Antibody recognition of a glutaredoxin domain-containing protein

The starting design was an antibody Fv, with a heavy chain (HC) and a light chain (LC), set against a glutaredoxin domain-containing protein from Candidatus Comchoanobacteraceae. All structures and binding effects described here were inferred by computation, not observed.

Target sequence: MSVKIVLYSKSHCPYCVYAANLLNDLNLSFEEVKLKNDYEAIQALVERTGMRTLPQIFINDQLIGGYDDLKGLHDSGELSKMVS

Starting design: VH: DVQLQESGPSLVKPSQTLSLTCSVTGDSVTSRLRSWIRKFPGNRLEYMGFVNTEGRTGYNPSLKSRISITRDTSKNQYYLDLNSVTTEDTATYYCANNKLDYWGQGTLVTVSA VL: DIVLTQSPATLSVTPGNSVSLSCRASQSVEEFLHWYQQKSHESPRLLIKYASRLASGIPSRFSGSGSGTDFTLSINSVETEDFGMYFCQQSDGNLLTFGGGTKLEIK

In silico complex, binder last:
């Protein structure tokens, strides 16, 4: 079964780029949902997750967090286990 | 018609726990992210924290060791507990929605010996 | 924490004149900057959302401008009901923060 990865991002977001680059460097397929100044969509995401910043990353419909959280999972080896 | 209303004691002694209730009418407490904000003497506003639609919480780091936000869906209420208060916690406390477009009327809590 | 600095701290104005209030952020918040009015013994009232969008029910004499770090709230032809405190608030960071406020008072 393939893993489902979703990255929520916005314009002018360096950490969104860092997250996408990390996933690409690891050859992990992901859907990127670009909110592109859709402030109501960003607020709806905040309501759902409680997380106010972007990026917001989901693996198999579970919120992992932002770039630092993804990077931490990668550095610890946990990410490779979650996606294998 | 959505309304938020704070209730609780107006006077709390130092070292005690400040406990406040926000009663929500016209909406389900779980339908929106619910916040607590306070305003100090001198007009400084401070965001304290939230409980979201799924029950997840997030707290101002300056309060993280002392604050708890909970809810009771059967009473359509959410709560603020602030432990180990000092006179510096004297403020008007507000409950509000995520967008901060709906606020309660506020309740003044004085921390005094 | 994103610090919002409002200036001036107090602004005295004769009704009928126009004023501008400043809010400066310590880092870019893009357009995630909102303005509130608070009169004595009342709760804050949302005036402007997302830097420039007028909130529902707010008179058109209020307007907002700016993006990034520098924001302005303008009140065209101040009315006696406008006197009170004005706060900016950002929602770009993980922690919501408010400016220190500007008191608008009658001259």
């Amino acid at each position: 079964m393939s893993v489902k990865i979703v990255l929520y991002s916005k314009s002018h977001c360096p950490y969104c780029v860092y997250a996408a680059n990390l996933l690409n460097d690891l050859n992990l397929s992901f859907e990127e949902v670009k909110l592109k100044n859709d402030y109501e969509a960003i607020q709806a995401l905040v309501e759902r997750t409680g997380m106010r910043t972007l990026p917001q990353i989901f693996i198999n419909d579970q919120l992992i967090g932002g770039y630092d959280d993804l990077k931490g999972l990668h550095d610890s080896g946990e990410l490779s286990k979650m996606v294998s | 018609d959505v309304q938020l209303q704070e209730s609780g004691p107006s006077l709390v002694k130092p070292s005690q726990t400040l406990s406040l209730t926000c009663s929500v009418t016209g909406d389900s407490v779980t339908s929106r992210l619910r916040s607590w904000i306070r305003k100090f003497p001198g007009n400084r506003l401070e965001y304290m924290g939230f409980v979201n639609t799924e029950g997840r919480t997030g707290y101002n780091p300056s309060l993280k060791s002392r604050i708890s936000i909970t809810r009771d869906t059967s009473k359509n209420q959410y709560y603020l507990d602030l432990n180990s208060v000092t006179t510096e916690d004297t403020a008007t406390y507000y409950c509000a929605n995520n967008k901060l477009d709906y606020w309660g009327q506020g309740t003044l809590v004085t921390v005094s010996a | 924490d994103i610090v919002l600095t409002q200036s001036p701290a107090t602004l005295s104005v004769t009704p009928g004149n126009s004023v501008s209030l400043s809010c400066r952020a310590s880092q870019s918040v893009e357009e995630f900057l909102h303005w509130y009015q608070q009169k004595s013994h009342e709760s804050p009232r949302l005036l402007i959302k997302y830097a420039s969008r007028l909130a529902s029910g707010i008179p058109s004499r209020f307007s907002g401008s700016g993006s990034g770090t520098d924001f302005t709230l303008s009140i065209n032809s101040v009315e006696t009901e406008d006197f009170g405190m004005y706060f900016c608030q950002q929602s770009d960071g993980n922690l919501l923060t408010f400016g220190g406020g500007t008191k608008l008072e009658i001259k």

Numbering is sequential along each chain, and residues without an HC or LC prefix are the target's. The Fv lay along the helix bearing Y39 through T49 and the loop after it. The HC loops held E40, E47 and the backbone at the helix end. The LC loops gathered around Y39, formed salt bridges with K10 and touched R52 and T53. Each trial was compared with the template, the best design up to that point.

Trial 1. LC S91D replaced a CDR-L3 serine that had no persistent target contact. What it produced was weaker predicted binding. The complex could not be modelled reliably, and the contacts offered no explanation.

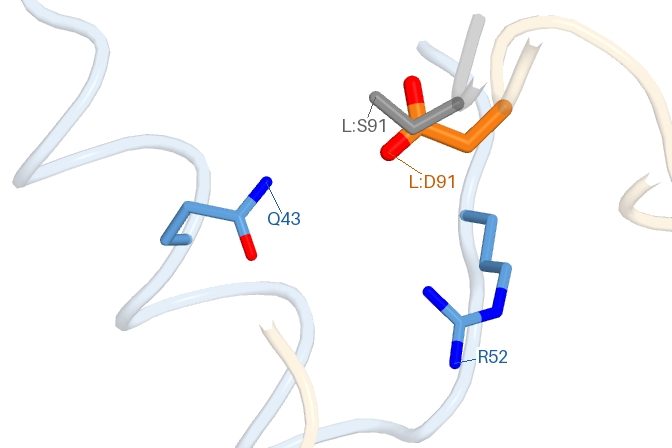
LC S91D near Q43 and R52, with the old side chain gray, the new one orange and target residues blue. Throughout, dashed lines are the polar contacts of just the one model drawn; a bond that most other predictions lack is treated as absent in the text.

Trial 2. HC F50N replaced a CDR-H2 ring that rested on G50. Once it was introduced, the predicted interaction weakened. No dependable binding geometry emerged. Glycine leaves the backbone exposed, and a small amide probably covered it less well than a flat ring.

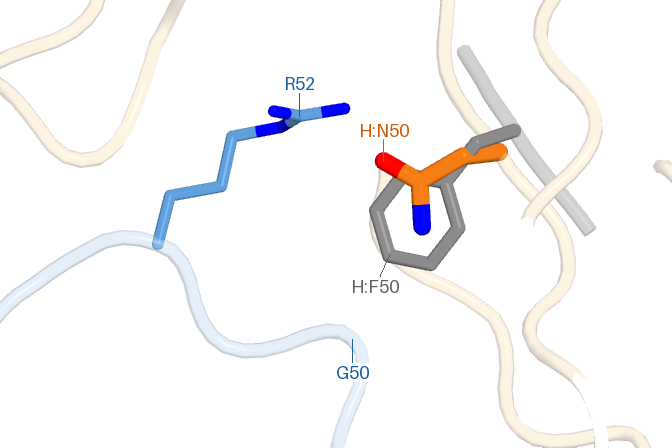
HC F50N beside G50 and R52.

Trial 3. HC T53Y replaced a CDR-H2 threonine hydrogen-bonded to the E47 backbone. Grafting it onto the template loosened the modelled grip. The fit became uncertain, perhaps because tyrosine holds its hydroxyl too far out for that close bond.

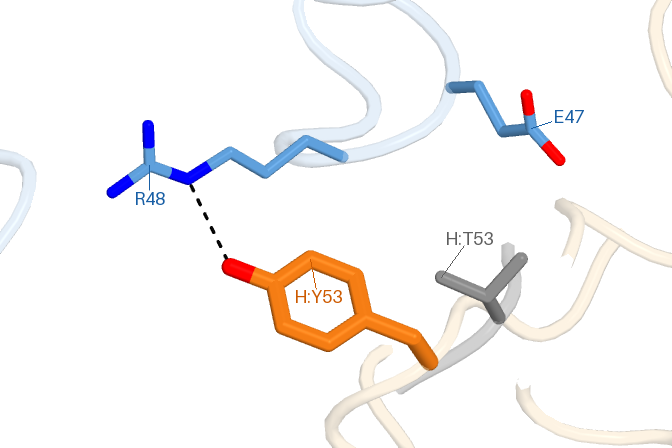
HC T53Y beside E47 and R48.

Trial 4. LC F32L, D92T and N94Y replaced, respectively, a ring against Y39 and I42, a salt-bridge partner of K10 and an amide against T53. Together they gave weaker predicted binding. With no reliable structure, the loss could not be divided among them.

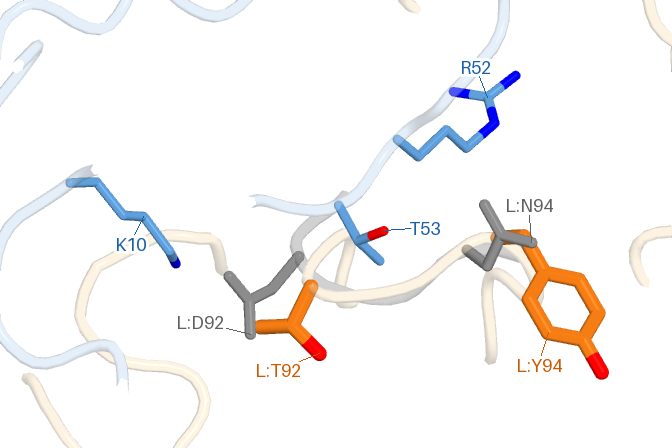
LC N94Y and D92T near K10, R52 and T53.

Trial 5. LC N94Y alone replaced the CDR-L3 asparagine against T53. The predicted interaction weakened. Placement was again uncertain, suggesting that a large ring was poorly accommodated beside this target loop.

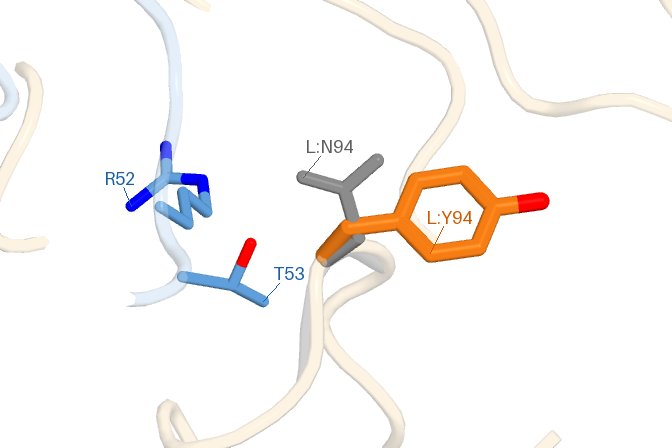
LC N94Y, overlaid on the earlier design's pose, near R52 and T53.

Trial 6. LC F32Y, Y50R and S91D replaced two rings that lay against Y39 and the serine without a lasting contact. Grafting them onto the template improved the modelled grip, and all three were carried forward. LC Y32 and R50 stayed against Y39, while LC D91 touched and hydrogen-bonded to it. LC E31 lost its hydrogen bond to Y39, LC R53 lost contact with that ring, and HC L33 reached V46. No single replacement could be credited, but since LC S91D had fared worse alone, its effect apparently depended on its neighbours.

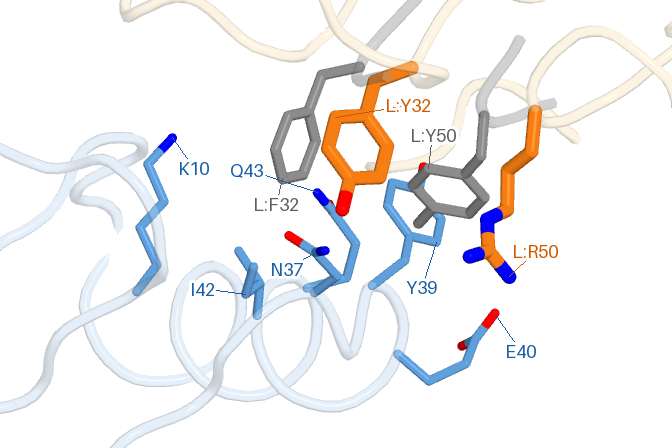
LC F32Y and Y50R near K10, N37, Y39, E40, I42 and Q43.

Trial 7. HC N52S shortened a CDR-H2 residue that by then hydrogen-bonded to the backbone of E47, R48 and T49. What it produced was much tighter predicted binding, and it entered the template. The serine kept the R48 bond and lay against T49. HC E54 gained packing and a salt bridge with R48, and HC R56 settled against T49. The smaller side chain probably let the whole loop seat better on the helix end.

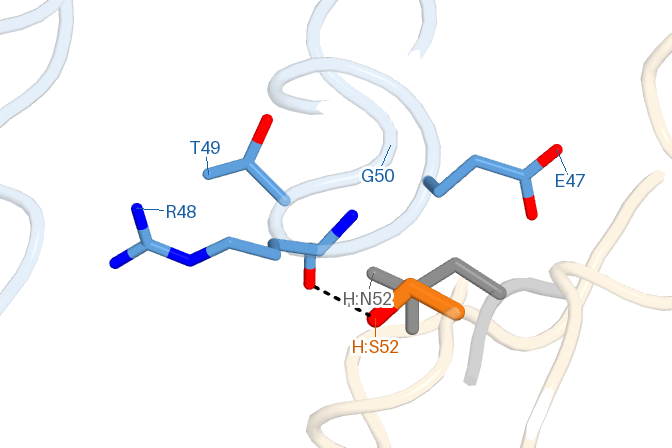
HC N52S beside E47, R48, T49 and G50.

Trial 8. HC F50L, HC S52D and LC N94K replaced the ring on G50, the serine bonded to R48 and an asparagine now only grazing R52 and T53. Once they were introduced, the predicted interaction weakened sharply. No trustworthy structure resulted. Aspartate facing backbone carbonyls, lysine near R52 and the missing ring were all plausible causes.

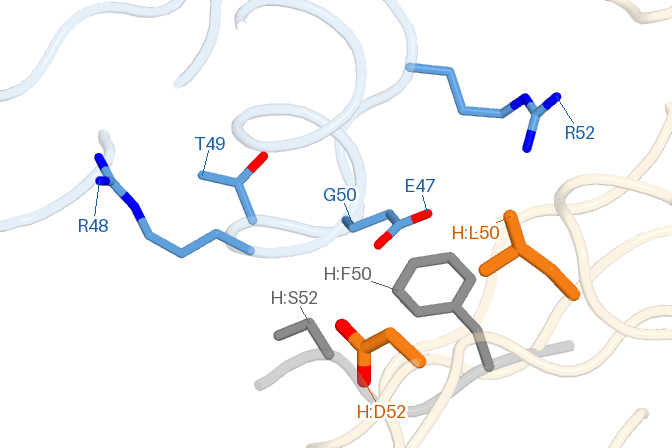
HC S52D and F50L near E47, R48, T49, G50 and R52.

Trial 9. HC R32K, HC F50R and LC L96F replaced an arginine grazing E47, the ring on G50 and a leucine against R52. They greatly loosened the modelled grip. HC K32 still grazed E47, HC R50 bonded to the G50 backbone and touched R52, and LC F96 lay against R52. LC D91 and G93 gained backbone bonds to R52, but HC T53 lost its bond to the E47 backbone and HC N98 its bonds to Q43 and E47. Added bulk near R52 may have shifted the HC on the helix.

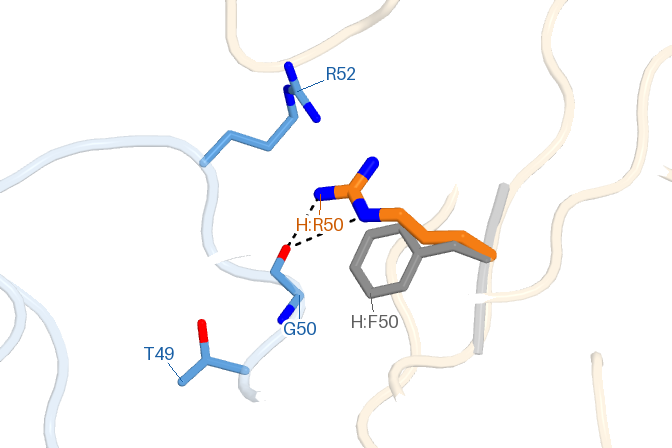
HC F50R beside T49, G50 and R52.

Trial 10. HC R32K, HC N98Y and LC R50F replaced the arginine grazing E47, a CDR-H3 asparagine bonded to Q43, E47 and R52, and the arginine against Y39. The result was much weaker predicted binding. HC K32 remained marginal, HC Y98 lay across Q43, V46 and E47 without hydrogen bonds, and LC F50 merely brushed Q43. The HC K99 salt bridge to E40 and the LC D91 bond to Y39 vanished, although LC G93 gained a backbone bond to R52. Ring packing seemed a poor exchange for polar contacts here.

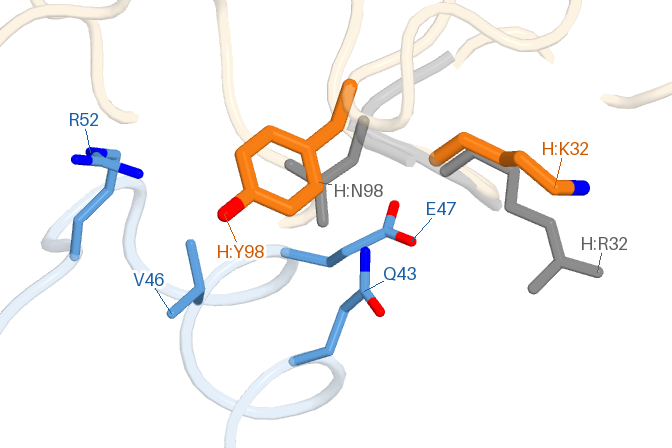
HC N98Y and R32K near Q43, V46, E47 and R52.

Trial 11. HC L33V shortened a CDR-H1 leucine that lay against E47 and bonded to it through the main chain. Once it was introduced, the predicted interaction weakened greatly. The complex became poorly defined. Valine, branching nearer the backbone, may have failed to fill the same space.

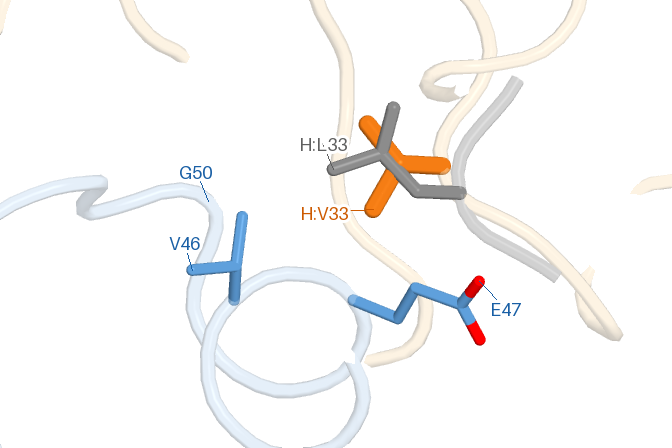
HC L33V beside V46, E47 and G50.

Trial 12. HC L33K, HC N98G and LC Y32F replaced the leucine on E47, the asparagine bonded to Q43, E47 and R52, and the tyrosine against Y39. Grafting them onto the template loosened the modelled grip severely. No reliable arrangement was found. Glycine could not supply the amide's bonds, though its share of the loss was not isolated.

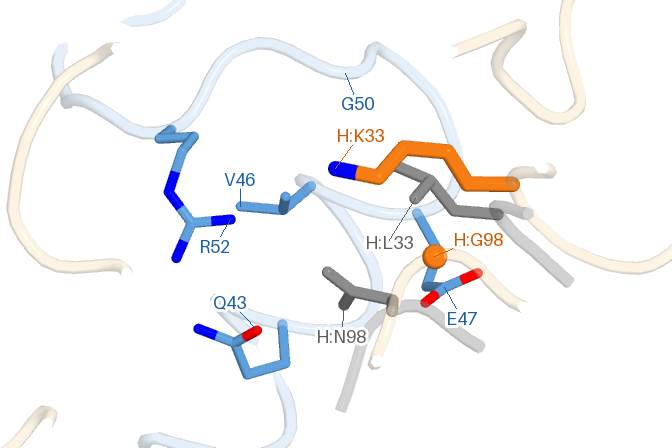
HC L33K and N98G near Q43, V46, E47, G50 and R52.

Trial 13. HC L33F put a ring in place of the same leucine on E47. What it produced was far weaker predicted binding. The structure was again unresolved. Taken with the valine result, this suggested that the site required leucine's shape as well as its hydrophobicity.

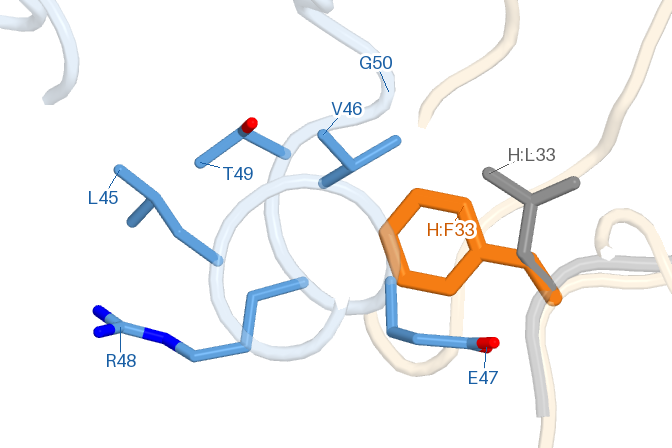
HC L33F, overlaid on the earlier design's pose, beside target residues L45 through G50.

Trial 14. HC R56Y replaced a CDR-H2 arginine lying against T49 and L63. Once it was introduced, the predicted interaction strengthened, and it joined the template. The tyrosine kept both contacts and added a hydrogen bond to the L63 backbone. Its ring probably suited the nonpolar surface while its hydroxyl reached the strand.

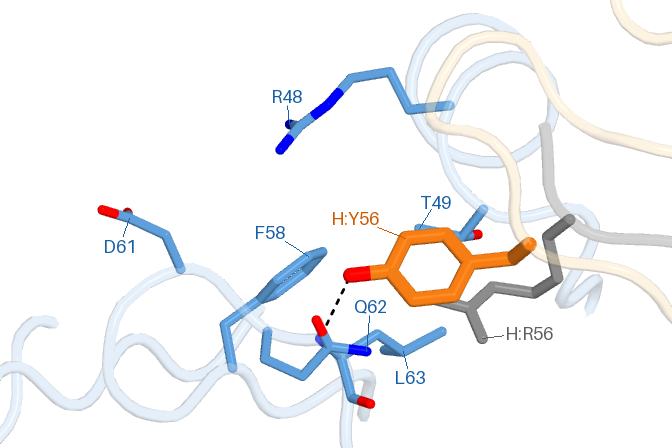
HC R56Y near R48, T49, F58, D61, Q62 and L63.

Trial 15. HC K99N replaced a CDR-H3 lysine that formed a salt bridge with E40 and touched Q43. It left the modelled grip about the same and was not retained. The asparagine made no lasting contact, but HC R32 gained packing and a salt bridge with E47, and LC D91 met R52. These gains may have offset the loss.

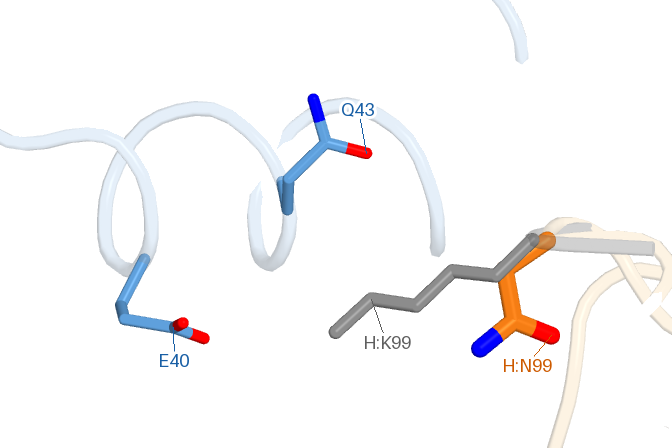
HC K99N beside E40 and Q43.

Trial 16. HC T53S, LC D92T and LC G93S replaced the threonine touching and bonded to E47, an aspartate grazing R52 and T53, and a glycine grazing R52. Predicted binding was essentially unaltered, and the template stood. HC S53 lost the packing but kept the hydrogen bonds to the E47 backbone, and both LC positions stayed peripheral. A short hydroxyl side chain apparently sufficed at HC position 53.

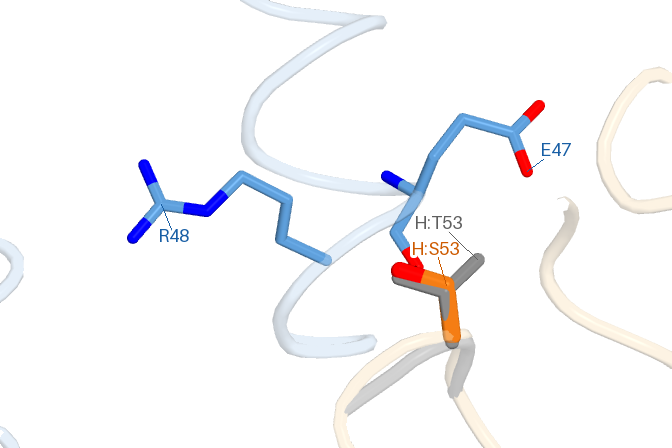
HC T53S beside E47 and R48.

Trial 17. HC R32K, E54V and N98V replaced the arginine grazing E47, the glutamate paired with R48 and the asparagine bonded to E47 and R52. Once they were introduced, the predicted interaction weakened drastically. No dependable complex emerged. Neither valine could reproduce the polar side-chain contacts, a likely cause, although the replacements were not separated.

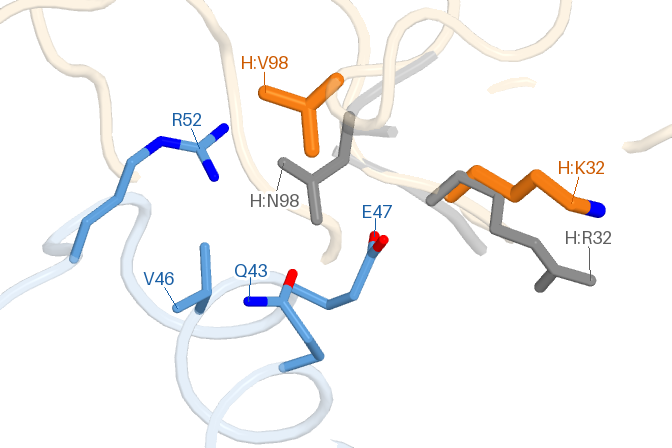
HC N98V and R32K, overlaid on the earlier design's pose, near Q43, V46, E47 and R52.

The best design came from trial 14 and carried LC F32Y, Y50R and S91D with HC N52S and R56Y. It was predicted to bind far better than the start, with a confidently modelled interface.

Final design: VH: DVQLQESGPSLVKPSQTLSLTCSVTGDSVTSRLRSWIRKFPGNRLEYMGFVSTEGYTGYNPSLKSRISITRDTSKNQYYLDLNSVTTEDTATYYCANNKLDYWGQGTLVTVSA VL: DIVLTQSPATLSVTPGNSVSLSCRASQSVEEYLHWYQQKSHESPRLLIKRASRLASGIPSRFSGSGSGTDFTLSINSVETEDFGMYFCQQDDGNLLTFGGGTKLEIK

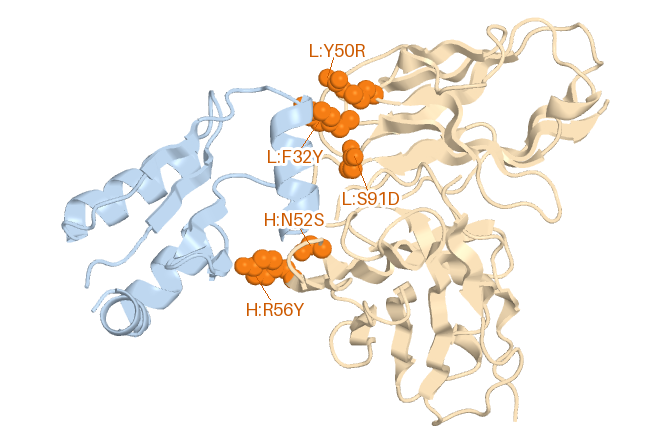
The final complex, with the target pale blue, the binder pale orange and side chains differing from the start as orange spheres.

The predictions favored a close fit around the helix end, from V46 to G50. That meant leucine at HC 33 against V46 and E47, phenylalanine at HC 50 over G50, short hydroxyl side chains at HC 52 and 53 for the exposed backbone, and tyrosine at HC 56 reaching L63. HC E54 paired with R48, and HC N98 bonded to E47 and R52; both were replaced only in combinations, all predicted to bind much more weakly.

On the LC, the predictions favored Y32 and R50 against Y39, adopted as a set with D91, while LC N94 and L96 held the loop at R52 and T53. The HC K99 salt bridge appeared dispensable. They disfavored valine or phenylalanine at HC 33, loss of the ring at HC 50, tyrosine at HC 53 or LC 94, and LC D91 introduced alone.